Redesigning a nanobody against a cytochrome c domain-containing protein

The target, from Devosia epidermidihirudinis: MPSFVIASTTAYAEDNLPSASFTAAQAQRGHDQYRRNCLDCHGENLDDGEFGGAPLRGNSFRSKWFDSNADFLFDYMQAAMPPDRPGTLSDATYADILAYVLSRNNVAAGSAELPSNFDALAELMIRQ

The starting nanobody: QVQLQESGGGLVQPGGSLRLSCAASGSISGIRVTGWYRQDPGKGRELVALIFRNGQLFYAGSVKGRFTISRDNAKNTVYLEMSSLKPEDTAVYYCNANSHEEGRPLQVFWGQGTQVTVSS

Here is the predicted structure of the unmutated complex.
Amino acid sequence: MPSFVIASTTAYAEDNLPSASFTAAQAQRGHDQYRRNCLDCHGENLDDGEFGGAPLRGNSFRSKWFDSNADFLFDYMQAAMPPDRPGTLSDATYADILAYVLSRNNVAAGSAELPSNFDALAELMIRQ
Amino acid sequence: QVQLQESGGGLVQPGGSLRLSCAASGSISGIRVTGWYRQDPGKGRELVALIFRNGQLFYAGSVKGRFTISRDNAKNTVYLEMSSLKPEDTAVYYCNANSHEEGRPLQVFWGQGTQVTVSS
Repeated sequence: MPSFVIASTTAYAEDNLPSASFTAAQAQRGHDQYRRNCLDCHGENLDDGEFGGAPLRGNSFRSKWFDSNADFLFDYMQAAMPPDRPGTLSDATYADILAYVLSRNNVAAGSAELPSNFDALAELMIRQ
Repeated sequence: QVQLQESGGGLVQPGGSLRLSCAASGSISGIRVTGWYRQDPGKGRELVALIFRNGQLFYAGSVKGRFTISRDNAKNTVYLEMSSLKPEDTAVYYCNANSHEEGRPLQVFWGQGTQVTVSS
């Protein structure tokens, strides 16, 4: 049957992918890194900081990033954040920060860490 | 191993339009995100717009509705169409690309920049 589906439409099969999860320890590392790299722009409550960063929690954040593959938000973070030096943190640091942000958006911690590589993240969906 | 070449900058009056181009060459198969940043002298670079491999777009609030990012995959070129230009859009505009090859960490590439000047 249609082998061409693999070129462009795996997005439809993505509704069956496992949900992204992280460990409590990873979220704690992510919190520490968030305070070092993100706090001034996004604030302690992930909604707005001193320099007016976009909300990282709440309905507007979830409508943009939830129910989609985890690699999309990861790619955005690496491309855009921190705004003065984008893409300069390690892949692991970005994954830890992502885990913290998810923990603040009602995603429960589990037993497996959120991976820090694109291929693994593409196989996970961000869900509450 | 990715080269990014910007073009299309110049001097334009307020309200005018310009189109910037960013041609990518080299090991481009791993590029996941391409975009535009701009920088005033003495300040950090500011994100302007992104286009993702899956076609999704992002715009900074200051340019939304005035700028359009697009991609021509046949030419490996990303465009920034700028309209309704204001003096505050004056900056050096840099093309940027993030690349992930399987099993490798993020690689970030920058172009050399192209000057956009908006003045009466």

The site centres on a target helix bearing acidic Asp71 and Asp75, aromatic Phe72 and Tyr76, and then Gln78, Ala79 and Ala80. Around it lie further target residues, including Lys64, Trp65, Pro86, Gly87, Asp91, Phe118 and Asp119. The nanobody meets this surface with its three binding loops (CDR1, CDR2 and CDR3) and part of its framework.

All structures and rankings here come from computed predictions, with no measurement of affinity behind them. Numbering runs sequentially along each chain rather than following an antibody scheme. Each mutant is made from and compared with the template, the best design so far. Residues below are the nanobody's unless assigned to the target.

1. What happens with Val33Asn in CDR1 plus His100Asp and Leu106Tyr in CDR3? Result: The mutant ranks far lower. In the template, Val33 rests on target Ala79, His100 hydrogen-bonds to target Gln78, and Leu106 lies against target Gln78 and Gly87. The mutant cannot be placed reliably, though an added carboxylate may suit this acidic site poorly.

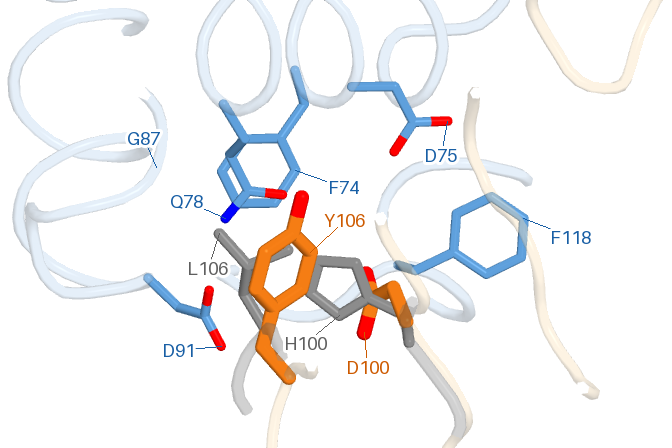
Leu106Tyr and His100Asp are laid onto the template's pose near target Gln78, Gly87 and Phe118, with old side chains gray, new ones orange and target residues blue. These views use one predicted model apiece and draw its polar contacts as dashes; the discussion ignores those that don't recur across predictions.

2. How does Phe52Trp in CDR2 fare with Leu106Tyr and Val108Asn in CDR3? Result: Predicted binding is much worse. Phe52 originally meets target Phe72, Asp75 and Tyr76, while Leu106 and Val108 cover target Gly87. No dependable complex emerges; larger rings may crowd the interface, or polar asparagine may replace valine poorly.

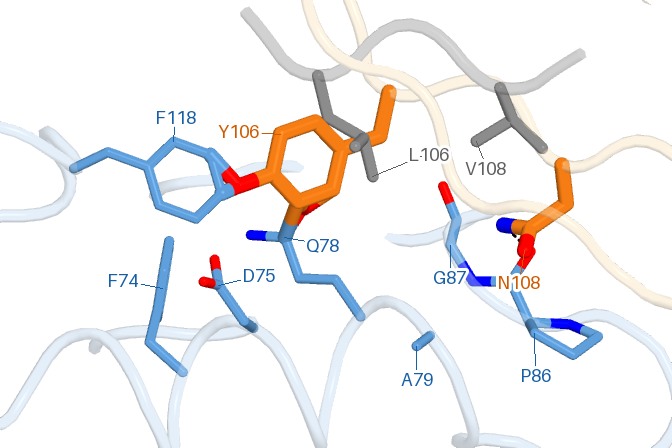
Leu106Tyr and Val108Asn appear with target Gln78, Pro86 and Gly87.

3. What about Thr34Ser in CDR1 with His100Asn? Result: The pair is expected to hurt greatly. Thr34 has no stable target contact, whereas His100 engages target Gln78 and Phe118. With the new pose uncertain, neither substitution can be singled out.

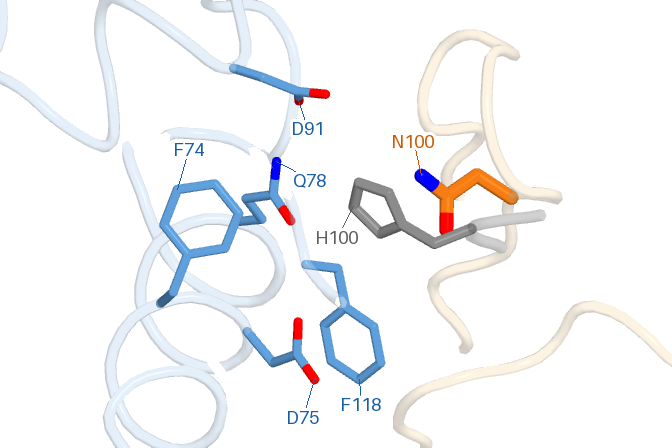
His100Asn is shown beside target Gln78 and Phe118.

4. How do the adjacent CDR3 substitutions Arg104Leu, Pro105Tyr and Leu106Tyr compare? Result: They rank far below the template. Arg104 and Pro105 only graze target Asp91, but the Leu106 backbone hydrogen-bonds to it. Losing proline and adding two rings could reshape the loop, although there is no trustworthy pose to check.

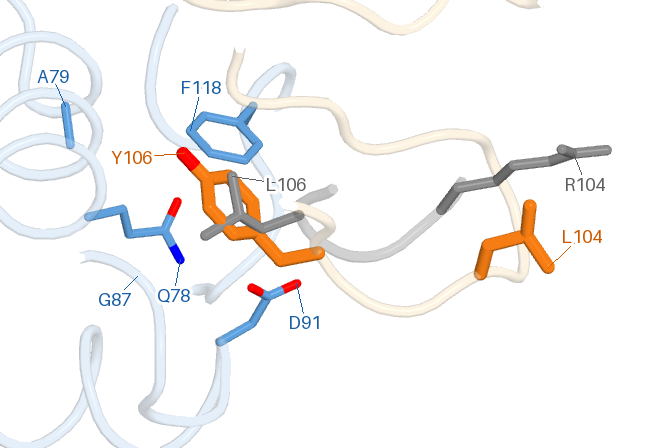
Leu106Tyr and Arg104Leu are drawn with target Gln78, Gly87 and Asp91.

5. What follows from Leu50Asp in CDR2 with Arg104Lys and Leu106Ala? Result: The mutant is predicted to bind much worse, and its placement is unresolved. Leu50 normally sits against target Tyr76 and Ala79, where burying a charge is probably costly. Alanine also removes most of the side chain that meets target Gln78 and Gly87.

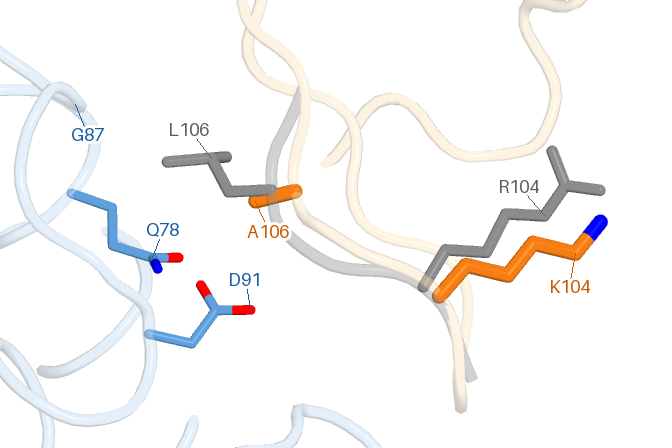
Leu106Ala and Arg104Lys are overlaid on the template's pose near target Gln78, Gly87 and Asp91.

6. Do Gln56Met in CDR2 and His100Arg help or hurt? Result: They are expected to hurt badly. In the template, Gln56 touches target Phe72, and His100 meets target Gln78 and Phe118. Arginine may be too long for the latter spot, but the new contacts cannot be established.

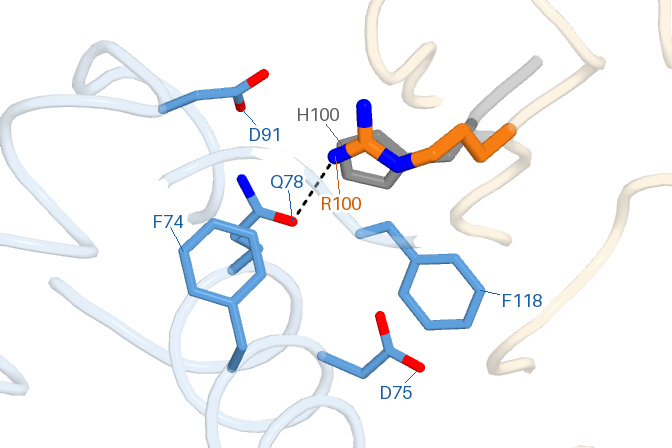
His100Arg appears near target Asp75, Gln78 and Phe118.

7. Where do Asn54His and Phe58Glu in CDR2, with Glu102Ser in CDR3, leave the design? Result: It ranks higher and becomes the template. His54 leans on target Phe72, which asparagine only brushed. Glu58 keeps the contact with target Tyr76 and adds a salt bridge to target Lys64. Ser102 hydrogen-bonds to target Asp119, where glutamate had put two negative charges close together. Better charge matching plausibly outweighs the lost contacts of Leu47 with target Ala80 and of Phe52 with target Phe72.

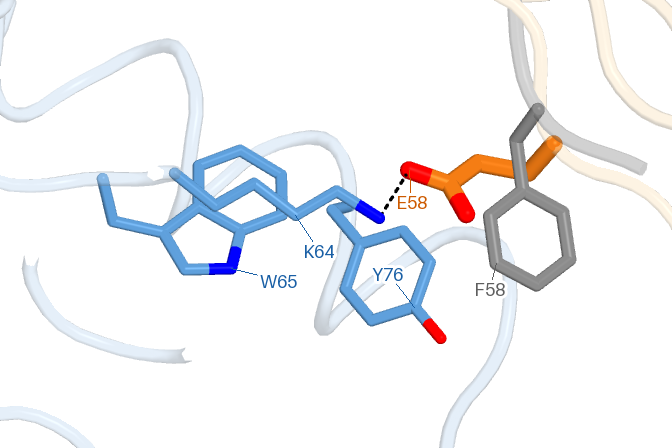
Phe58Glu is shown with target Lys64, Trp65 and Tyr76.

8. What is the effect of Asn98Asp, Ser102Gly and Leu106Ile, all in CDR3? Result: The ranking falls far lower, with no reliable pose. Asn98 hydrogen-bonds to the backbone of target Gln78, and aspartate lacks its donor group. Glycine removes the hydroxyl available to target Asp119, and isoleucine branches differently from leucine. Any of these might contribute.

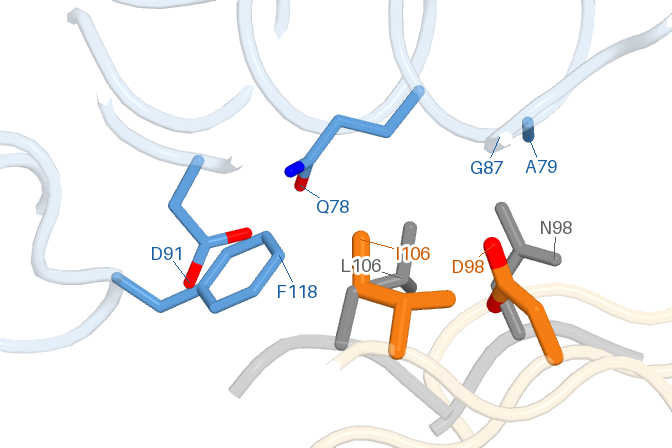
Leu106Ile and Asn98Asp are drawn near target Gln78, Ala79 and Gly87.

9. How does Arg53Tyr in CDR2 combine with His100Asn and Pro105Ser? Result: The mutant is predicted to bind better and is carried forward. Arg53 had no lasting contact, whereas Tyr53 hydrogen-bonds to target Asp71 and meets target Phe72. Asn100 stays against target Phe118 but loses histidine's bond to target Gln78. Position 105 still just skims target Asp91. His100Asn also occurs in mutant 3, so the accompanying substitutions or the changed template seem to matter.

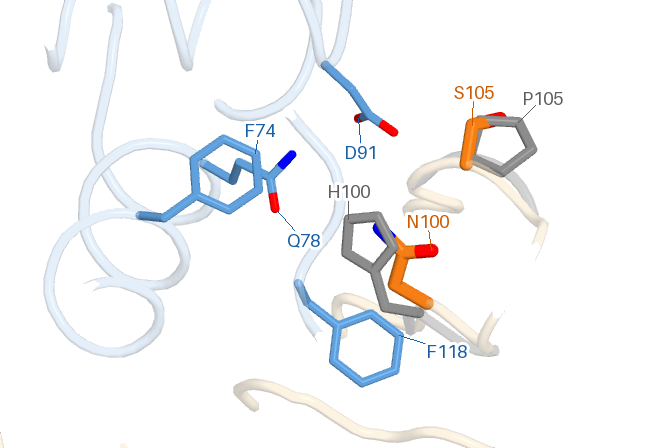
His100Asn and Pro105Ser appear with target Gln78, Asp91 and Phe118.

10. What comes of Phe52Leu together with Ser99Tyr in CDR3? Result: The pair is expected to help, and both enter the template. Phe52 pressed against target Asp75 and Tyr76; the smaller leucine only brushes target Phe72 and Tyr76. Position 99 makes no steady contact before or after. Glu58, however, now nestles against target Lys64 and Trp65, suggesting an indirect benefit as CDR2 settles.

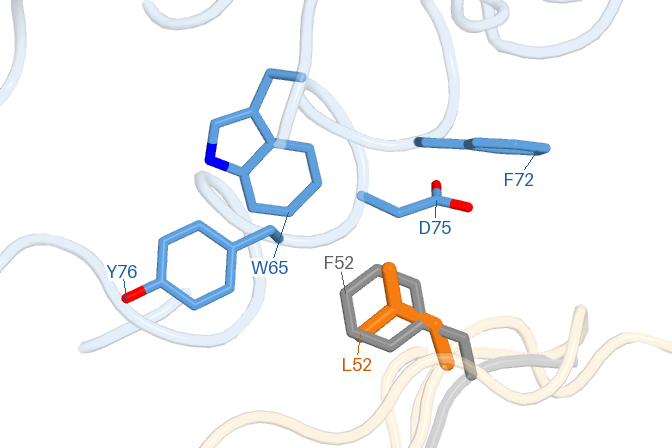
Phe52Leu is shown among target Trp65, Phe72, Asp75 and Tyr76.

11. How do Leu52Tyr, His54Ile and Asn100Lys fare? Result: This mutant ranks far lower. It returns a ring to position 52, removes the histidine lying on target Phe72, and puts a long charged chain where asparagine met target Phe118. Poor fit is possible, but the modelled complex is too uncertain to tell.

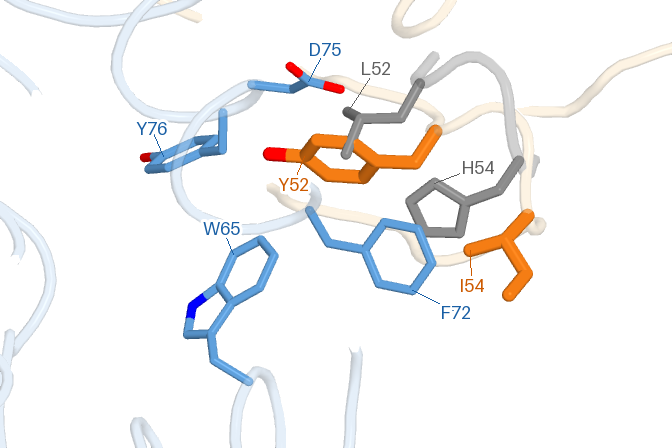
Leu52Tyr and His54Ile are drawn beside target Trp65, Phe72 and Tyr76.

12. What about Arg32Lys in CDR1 with Leu52Ile and His54Phe? Result: Much worse binding is predicted, without a credible pose. Arg32 forms salt bridges with target Asp71 and Asp75. Lysine keeps the charge but may not span both acids as arginine's broad tip does. The two shape changes near target Phe72 could also contribute.

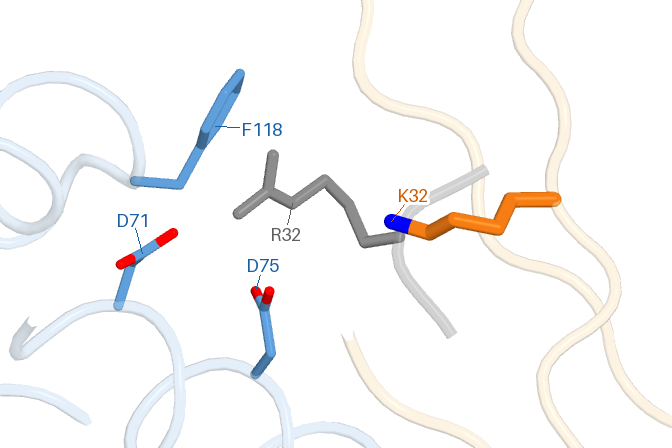
Arg32Lys is laid onto the template's pose beside target Asp71, Asp75 and Phe118.

13. Where does Ile28Thr in CDR1, with Tyr53His and Leu57Thr in CDR2, rank? Result: It ranks higher, giving a new template. None of these positions holds a steady target contact before or after, since Tyr53 has already lost those seen in mutant 9. Leu47 regains its contact with target Ala80, but the contacts do not clearly explain the gain.

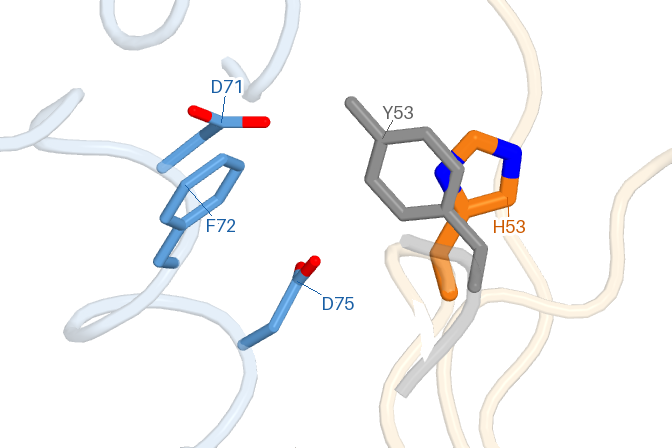
Tyr53His appears with target Asp71, Phe72 and Asp75.

14. Do Val33Ala and Glu58Gln help or hurt? Result: They are expected to hurt. Valine lies against target Asp75 and Ala79, while alanine scarcely reaches the latter. Gln58 still meets target Tyr76 but loses the salt bridge and the packing against target Lys64 and Trp65. New Leu52 contacts with target Asp75 and Tyr76 apparently fail to compensate.

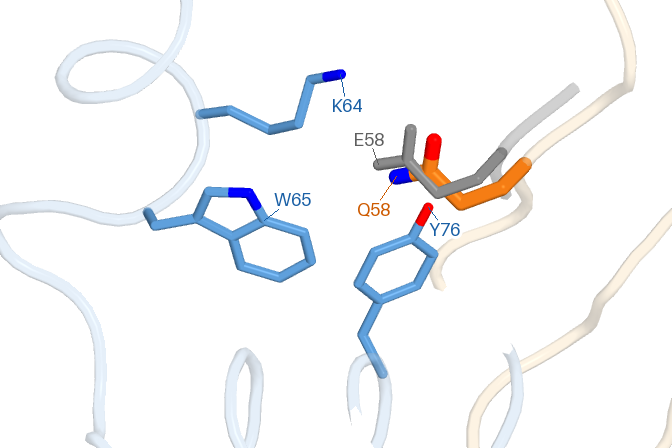
Glu58Gln is shown with target Lys64, Trp65 and Tyr76.

15. What happens with Leu50Ile, Leu52Gln and Asn100Ser? Result: The mutant ranks far lower. Ile50 keeps its contact with target Tyr76 but loses target Ala79. Leu52, which in this template rests on target Trp65 and Phe72, gives way to a glutamine hydrogen-bonded to the latter's backbone. Ser100 still meets target Phe118. The new bond probably does not repay the lost nonpolar packing.

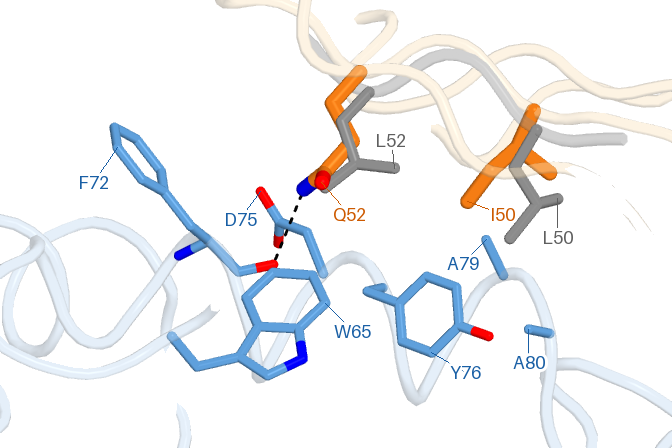
Leu52Gln and Leu50Ile are drawn with target Trp65, Phe72, Tyr76 and Ala79.

The best design overall is mutant 13, which ranks far higher than the start and has a confidently predicted interface. It carries Ile28Thr, Phe52Leu, Arg53His, Asn54His, Leu57Thr, Phe58Glu, Ser99Tyr, His100Asn, Glu102Ser and Pro105Ser.

Its sequence: QVQLQESGGGLVQPGGSLRLSCAASGSTSGIRVTGWYRQDPGKGRELVALILHHGQTEYAGSVKGRFTISRDNAKNTVYLEMSSLKPEDTAVYYCNANYNESGRSLQVFWGQGTQVTVSS

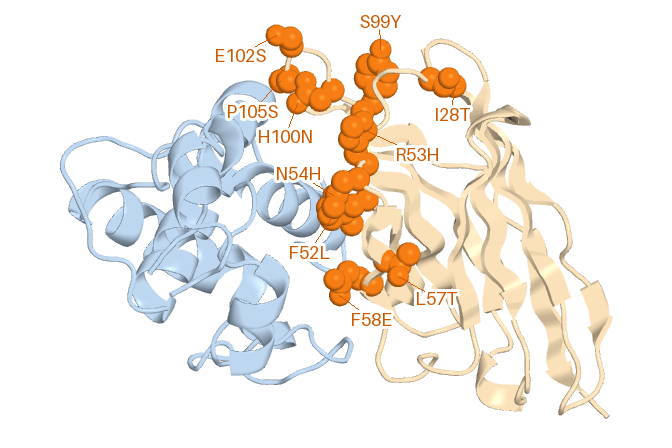
The final complex shows the target in pale blue and the nanobody in pale orange, with side chains that differ from the start as orange spheres.

What does this target want from a binder? No substitution is tested alone, so the preferences are inferred. The predictions favor matched charges and polar groups: Arg32 across target Asp71 and Asp75, Glu58 beside target Lys64, and neutral Ser102 at target Asp119. They favor medium-sized nonpolar side chains along the central helix, namely Val33, Leu47, Leu50 and Leu52, with His54 on target Phe72 and compact Asn100 on target Phe118. Tyr37 and Asn98 supply hydrogen bonds to the target backbone, while Leu106, Val108 and Trp110 cover the target loop at Pro86 and Gly87.

The predictions disfavor combinations that shrink Val33, make positions 33, 50, 52 or 108 polar, put a charge at position 100, or remove the charge at 58. They also favor keeping Leu106, since every mutant that replaces it ranks far lower.